Designing a minibinder against the bacterial sulfur reduction protein DsrE

Target sequence: MAGKFCVSITNSQKDPDKVTVGFVVANAALGSEKDTMVFLSTDGVWAAVPGEAEKLNVGEPFAPLKDLMDKFVAGGGKILVCNPCLRFRKINPEKLIPGAVAAGGAALVEFLADGTPCISY

Starting binder sequence: SMMDDDEEFQAFLRMLRRMMREKMEPIRRKLEEEGKKRGIPPRALENFDRISNNMLRKFIEEARPEFRKARERGMSAEEFFEDHFGDDSS

Folding the sequences together gives this model.
């Protein structure tokens, strides 16, 4: 049974380093064959808004954030987005990037219930 | 006045904390049940609580300056809460 890994990201526009490092770690977890979820909340939700990741590049040695996110999704990574955080920012939860889902608590419960290791940014 | 604005922010915080509790407590309870079935409830709950507490703290940090701006426009705590979390903004 494959292990699980969770990356919780609360910073994007306010600290672009953190969202980039978060997705680097998430991709490393996928590369280690972990079932991996990224949970975006508070400021982190901006990364899931179309067109916003392209504005948050931190530069070398890191790949562009959008490339990191596209790789993560293509590799089977899960992106869950805090719905109240989207509403607070007046972001339409139906207009997120492909592979990101505005989620209620059930998905988070299912993913964390195994004692899933979680690292925060 | 500054005293009225502080009282209104506390009213907003009470509504926010209530909403977060109402949304998060059932999730936490379900996570506890599922974790017990799998034999690892302490770690699952610790991670959930860390995520939840961090979210609430960052929500409050972000809301404070936006609330201050809203008060300058004459919005009450209830109006600000409904503007950001209400279904009826159409």
């Amino acid at each position: 049974m494959a292990g699980k890994f969770c990356v919780s990201i609360t910073n994007s526009q306010k600290d672009p380093d953190k969202v980039t490092v978060g997705f680097v770690v998430a991709n490393a977890a996928l590369g280690s064959e972990k079932d991996t979820m990224v949970f975006l909340s508070t400021d982190g939700v901006w990364a899931a808004v179309p067109g916003e990741a392209e504005k948050l590049n931190v530069g070398e040695p890191f790949a562009p954030l959008k490339d990191l996110m596209d790789k993560f999704v293509a590799g089977g990574g899960k992106i869950l987005v805090c719905n109240p955080c989207l509403r607070f920012r007046k972001i339409n939860p139906e207009k997120l990037i492909p592979g990101a889902v505005a989620a209620g608590g059930a998905a988070l419960v299912e993913f964390l219930a195994d004692g899933t290791p979680c690292i925060s940014y | 006045s500054m005293m009225d604005d502080d009282e209104e922010f506390q009213a907003f915080l009470r509504m926010l904390r209530r909403m977060m509790r109402e949304k998060m407590e059932p999730i936490r309870r379900k996570l506890e049940e599922e974790g017990k079935k799998r034999g690892i409830p302490p770690r699952a709950l610790e991670n959930f609580d860390r995520i939840s507490n961090n979210m609430l703290r960052k929500f409050i940090e972000e809301a404070r300056p936006e609330f201050r701006k809203a008060r300058e426009r004459g919005m009450s705590a209830e109006e600000f809460f409904e503007d950001h979390f209400g279904d009826d903004s159409s």

All structures and binding effects described here are predicted by computation; none is measured.

1. The first round substitutes I27W, F59V and D83M, and the variant ranks lower than its parent, the starting binder. Trp27 in helix 1 spreads from target Gly105 onto Ala106 and Val109. However, the small Val59 in helix 2 gives up target Pro84, Cys85 and Phe88, and neutral Met83 in helix 3 loses a salt bridge to target Lys90. Any of the three could be responsible, and none is kept.

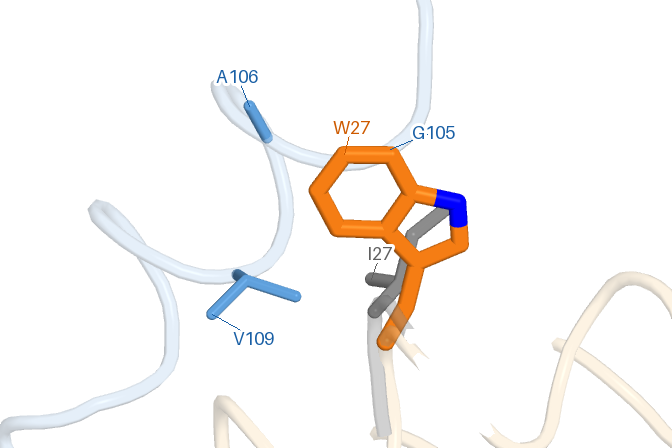
I27W beside target Gly105, Ala106 and Val109, with the old side chain gray, the new one orange and target residues blue. In every panel, a dashed line is a polar contact in that particular model; the text goes by what most predictions agree on, which may be fewer bonds.

2. K23E, in helix 1, leaves predicted binding about the same. Glutamate preserves the contact with target Pro84 and adds a salt bridge to target Arg87, while binder Met20 also reaches Pro84. The charge pair may only repay the cost of shedding water. The parent stays.

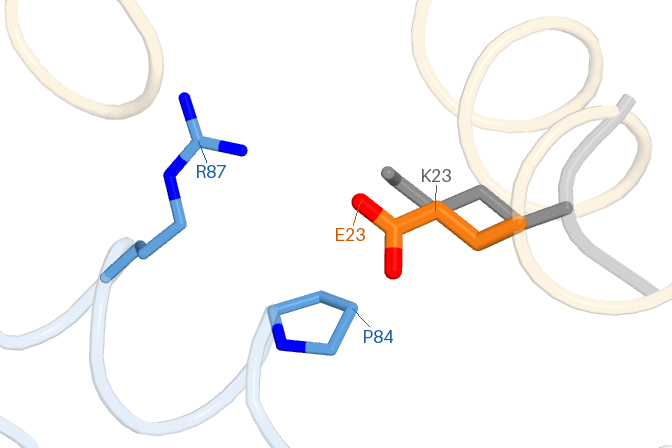
K23E with target Pro84 and Arg87.

3. Together, K23R, I40E, M55W and A63E are strongly disfavored by the calculation. The original residues meet target Pro84, Asp114, the Phe39/Ser41/Cys82 patch and Phe88, respectively. The variant cannot be placed reliably and is dropped. Crowding by Trp55, or a charge against the target's Phe88 ring, is a possible but unproven cause.

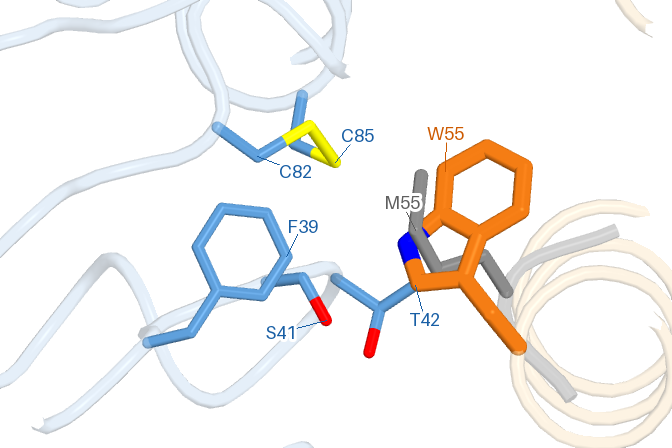
M55W with target Phe39, Ser41, Thr42, Cys82 and Cys85.

4. E62D, in helix 2, is predicted to improve binding. Both acids form salt bridges with target Lys14 and Arg89. Glutamate also hydrogen-bonds to the backbone of target Asp43, but lies close to that residue's negative charge. The shorter aspartate loses both the bond and the repulsion, plausibly a good trade here, and binder Met20 gains contact with target Pro84. This variant becomes the parent.

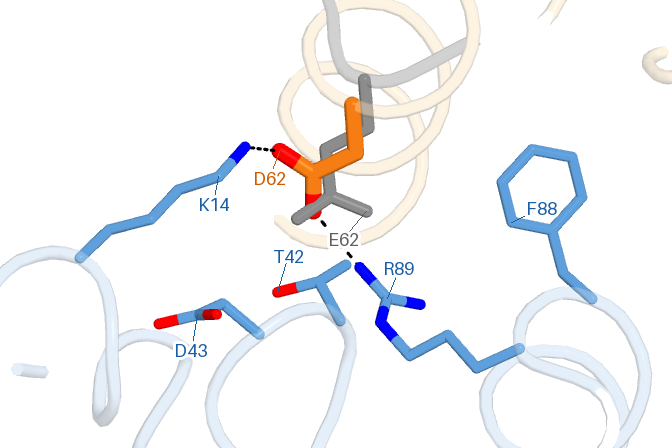
E62D among target Lys14, Asp43 and Arg89.

5. With R38K, A44G, I51L and H84F, the design is expected to be a much weaker binder. In the parent, Arg38 pairs with target Glu110 and Asp114, Ala44 meets target Ala113, Ile51 rests against target Ser8 and Phe39, and His84 hydrogen-bonds to the backbone of target Phe88. A phenylalanine side chain cannot make that bond, and glycine tends to loosen helices, but no dependable complex emerges to settle the cause. The parent is retained.

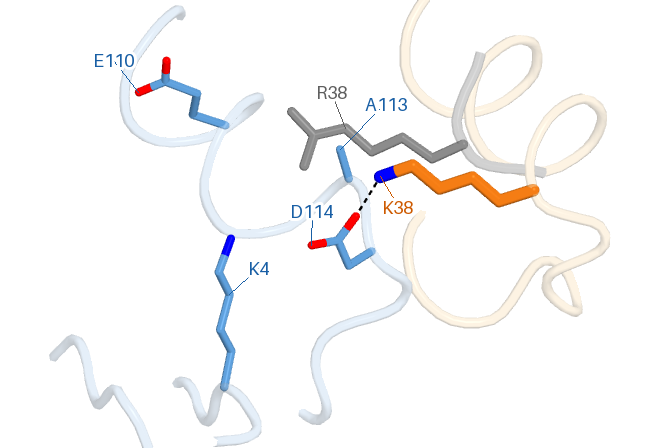
R38K near target Lys4, Glu110, Ala113 and Asp114.

6. The combination I27L, I40M, F59M and H84R ranks far lower and is discarded. It alters binder contacts with target Gly105 and Asp114 and removes both the Phe59 and His84 rings from beside target Phe88. Losing that aromatic packing may matter, although the new binding geometry is too uncertain to show it.

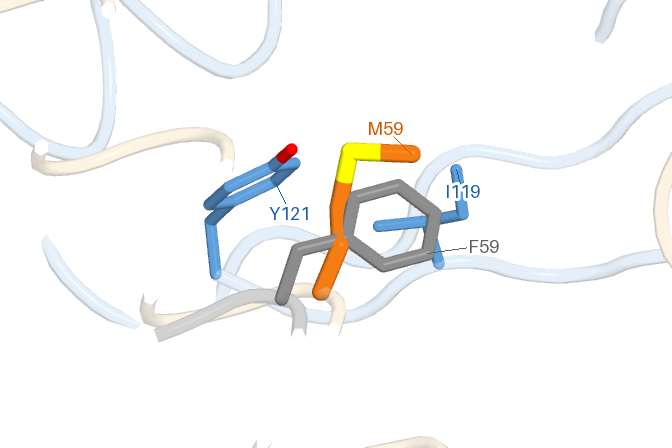
F59M with target Ile119 and Tyr121, the old binder laid onto the new pose.

7. G35A, I40K and F59M yield a design expected to be a stronger binder. The added methyl of Ala35, in helix 1, settles against target Ala113, which glycine only grazes; alanine also suits a helix better. Lys40 keeps the loop's contact with target Asp114, while Met59 gives up most of phenylalanine's packing. Elsewhere, binder Phe48 gains target Leu112 and binder Lys58 hydrogen-bonds to target Thr10, although binder His84 loses its hydrogen bond. The credit cannot be divided, and all three substitutions enter the parent.

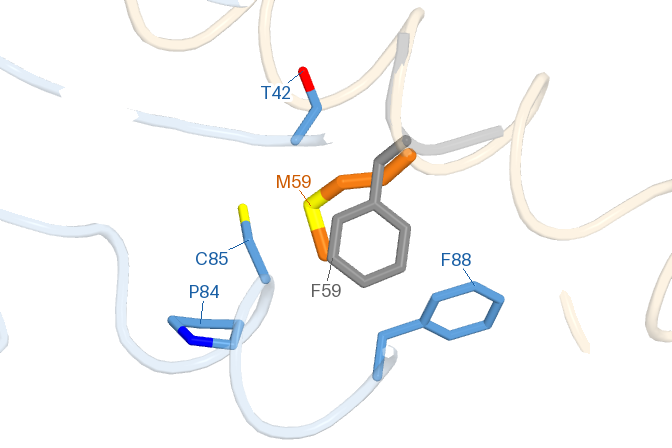
F59M beside target Thr42, Pro84, Cys85 and Phe88.

8. Introducing F12Y, I27L, K30R and K40E is favored by the calculation. In helix 1, Leu27 covers target Val109 as well as Gly105, and Arg30 stays against Val109 while adding a salt bridge to target Glu110. Tyr12 only brushes target Phe88. Glu40 leaves the interface, and neighboring Pro41 meets target Asp114 and Gly115. The closer fit around Val109 may outweigh contacts lost by binder Glu34, Arg43 and Ala44. The whole set carries forward in the new parent.

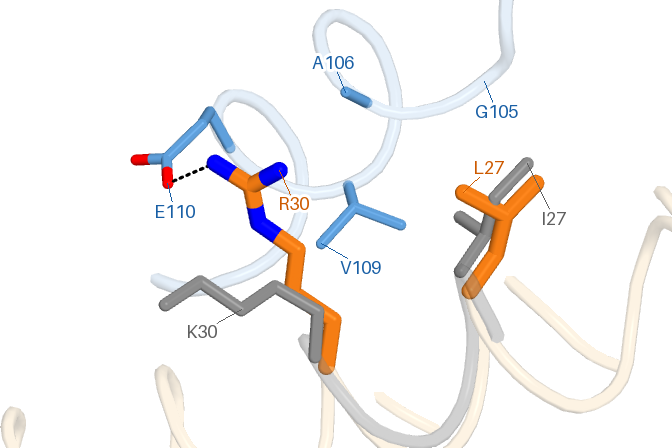
I27L and K30R with target Gly105, Ala106, Val109 and Glu110.

9. The reversal D62E ranks about level with the parent. Glu62 keeps the salt bridge to target Arg89 but exchanges the one to Lys14 for contact with Phe88. These changes may cancel, suggesting that aspartate's advantage in round 4 depends on the surrounding binder. Asp62 remains.

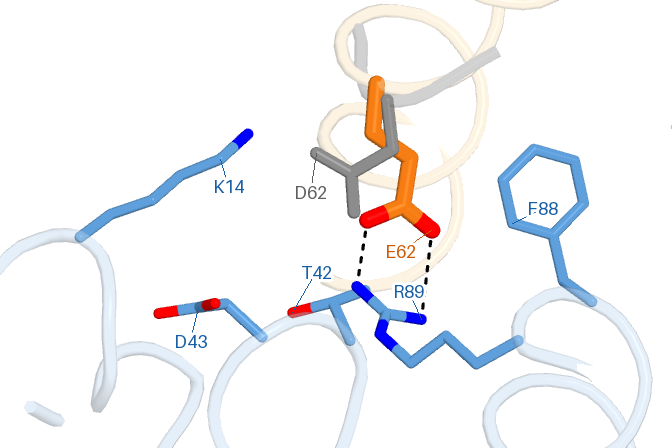
D62E among target Lys14, Asp43, Phe88 and Arg89.

10. K58S, in helix 2, is predicted to impair binding. Lysine lays its long chain along target Thr10 and Thr42 and hydrogen-bonds to Asn11. Serine retains only Thr42, probably because it is too short to span this polar patch. A new hydrogen bond from binder Arg50 to target Ser120 apparently fails to compensate, and Lys58 stays.

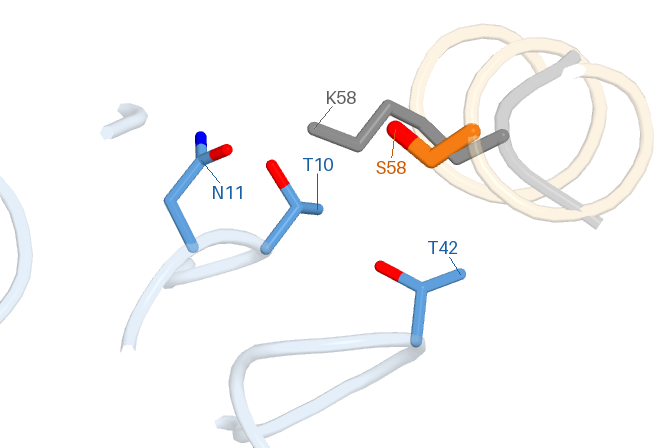
K58S with target Thr10, Asn11 and Thr42.

11. A variant carrying R30H, R38I, I51T and F85V ranks far below the parent and is set aside. It removes the arginines that pair with target Glu110 and Asp114, puts a polar residue where Ile51 meets target Phe39, and takes a ring away from target Pro84 and Phe88. Each is a plausible loss, but the variant has no trustworthy placement from which to judge.

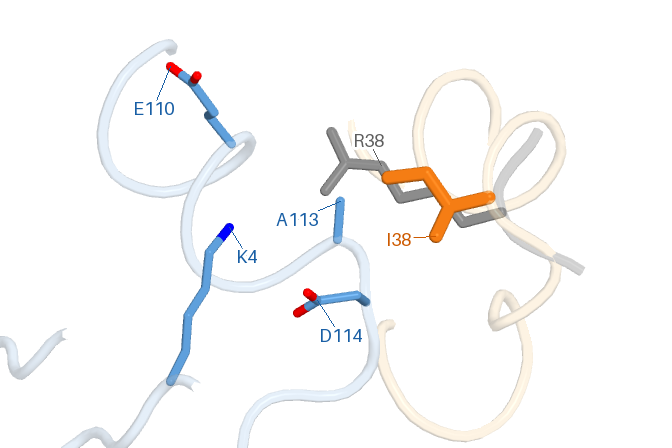
R38I near target Lys4, Glu110, Ala113 and Asp114.

12. K23E, R30K, K58D and D62E are together predicted to impair binding severely. Glu23 turns a repulsion with target Arg87 into a salt bridge, but leaves Pro84. Lys30 loses target Glu110, Asp58 loses target Thr10 and Asn11, and Glu62 again trades target Lys14 for Phe88. Since K23E and D62E are each roughly neutral alone in earlier rounds, suspicion falls on positions 30 and 58. The parent is unchanged.

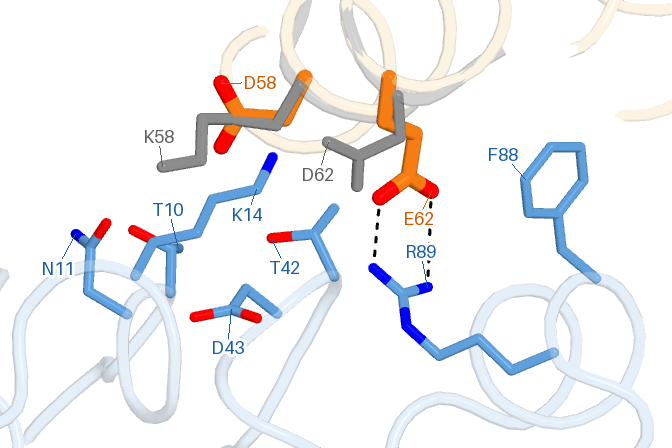
D62E and K58D with target Thr10, Asn11, Lys14, Thr42, Phe88 and Arg89.

13. L27Y is expected to give a much weaker binder. Tyrosine adds target Ala106 to leucine's contacts with Gly105 and Val109, but binder Arg30 loses Val109 and binder Leu31 loses target Leu112. The bulky ring may prop helix 1 away from the surface, gaining contact at its neighbors' expense. Leu27 is kept.

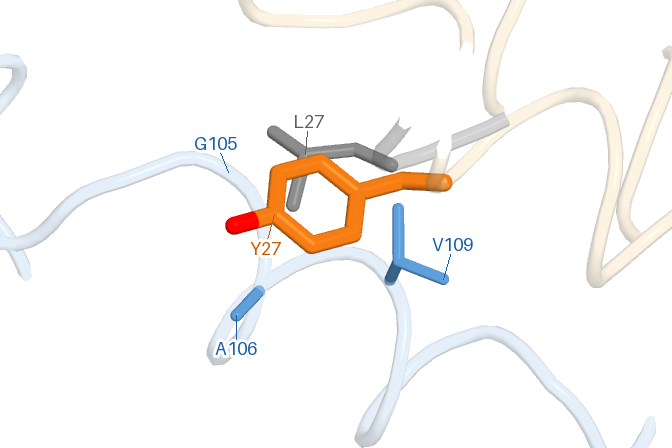
L27Y against target Gly105, Ala106 and Val109.

14. The set N47F, I51V, F80V and D83E is heavily disfavored by the calculation. In helix 2, Phe47 gains target Leu112 but forfeits asparagine's hydrogen bond to the Thr116 backbone, and the shorter Val51 scarcely reaches target Ser8 and Phe39. In helix 3, Val80 loses target Phe88, and Glu83 no longer forms a salt bridge with target Lys90. The losses probably accumulate, and the parent stands.

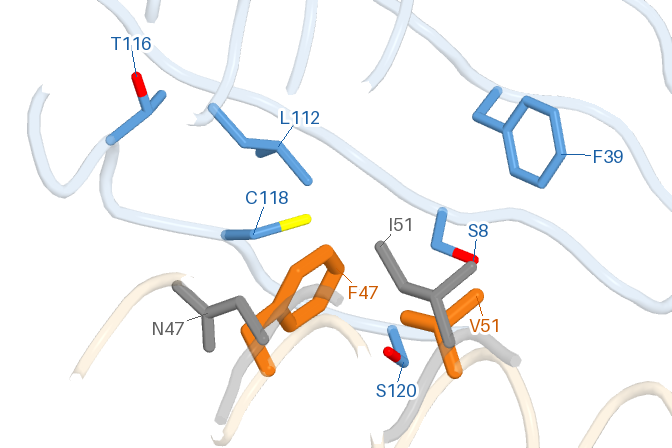
N47F and I51V with target Ser8, Phe39, Leu112, Thr116 and Cys118.

15. With L27S, R30L and E34L, all in helix 1, the design ranks much lower. Removing Glu34 should ease its repulsion with target Glu110, but Leu30 cannot pair with that acid, and serine offers little nonpolar surface to target Gly105 and Val109. This is chemical reasoning only, as the modelled complex is unreliable. None of the substitutions is adopted.

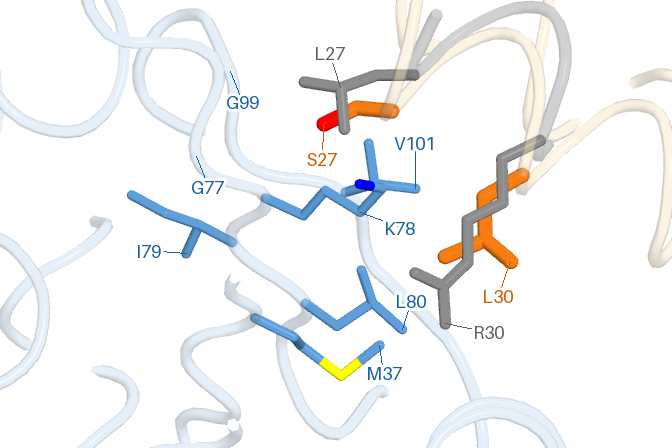
L27S and R30L with target Met37, Lys78, Leu80 and Val101, the old binder laid onto the new pose.

16. H84D, in helix 3, is predicted to impair binding greatly. Both residues touch target Phe88, so that contact alone does not explain the drop. A carboxylate is probably a poorer partner for the aromatic ring, and the effect appears to spread: binder Met20 loses target Pro84, and binder Met55 loses target Cys85. His84 stays.

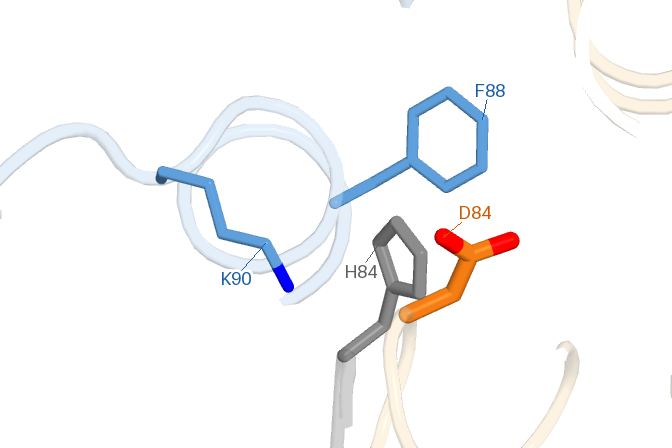
H84D beside target Phe88 and Lys90.

17. L27A ranks far lower than the parent and is not kept. Alanine still touches target Val109 but no longer reaches Gly105, and binder Leu31 again loses target Leu112. Taken with tyrosine in round 13, this suggests that position 27 needs a nonpolar side chain of intermediate size.

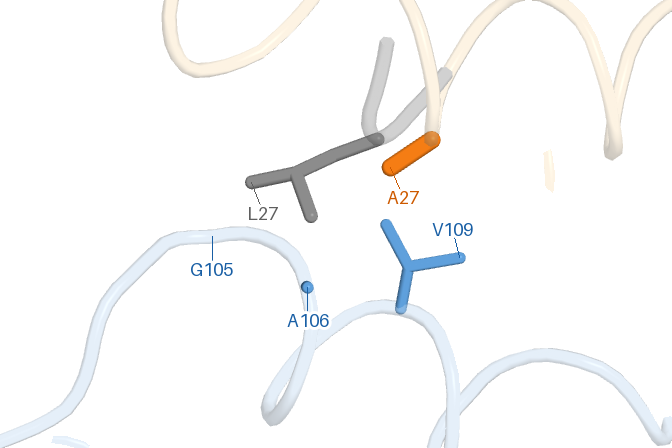
L27A against target Gly105, Ala106 and Val109.

The best design is the parent established in round 8, carrying F12Y, I27L, K30R, G35A, I40E, F59M and E62D. It ranks far higher than the starting binder, and its interface is predicted with confidence.

Final binder sequence: SMMDDDEEFQAYLRMLRRMMREKMEPLRRRLEEEAKKRGEPPRALENFDRISNNMLRKMIEDARPEFRKARERGMSAEEFFEDHFGDDSS

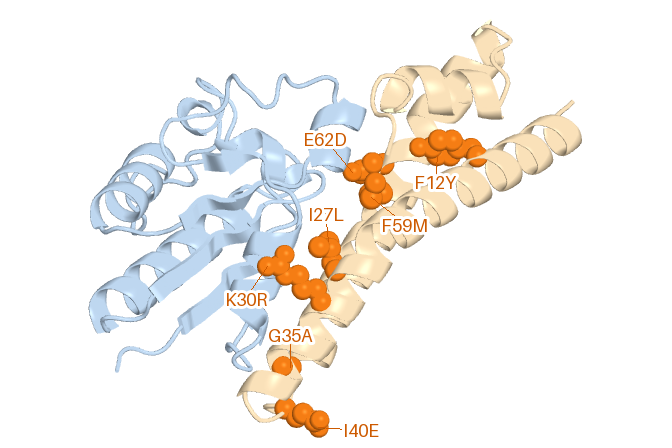
The whole final complex, with the target pale blue, the binder pale orange and side chains that differ from the start as orange spheres.

Against DsrE, the predictions favor closely fitted nonpolar contacts bordered by complementary charges. In binder helix 1, Leu27 and Leu31 cover the target surface formed by Gly105, Val109, Leu112 and Ala113, while Arg30 pairs with target Glu110 and Arg38 with both Glu110 and Asp114. In helix 2, nonpolar Ile51 and Met55 cover target Phe39, Asn47 bonds to the target backbone, the long Lys58 reaches target Asn11, and an acid at 62 pairs with target Arg89. In helix 3, the rings of Phe80, His84 and Phe85 gather around target Phe88.

Single substitutions give the clearest support for Leu27, Lys58 and His84; most other preferences rest on modelled contacts and grouped changes. The calculations disfavor a much larger or smaller residue at binder position 27, a short one at 58, aspartate at 84, and stripping several packing or charge contacts at once.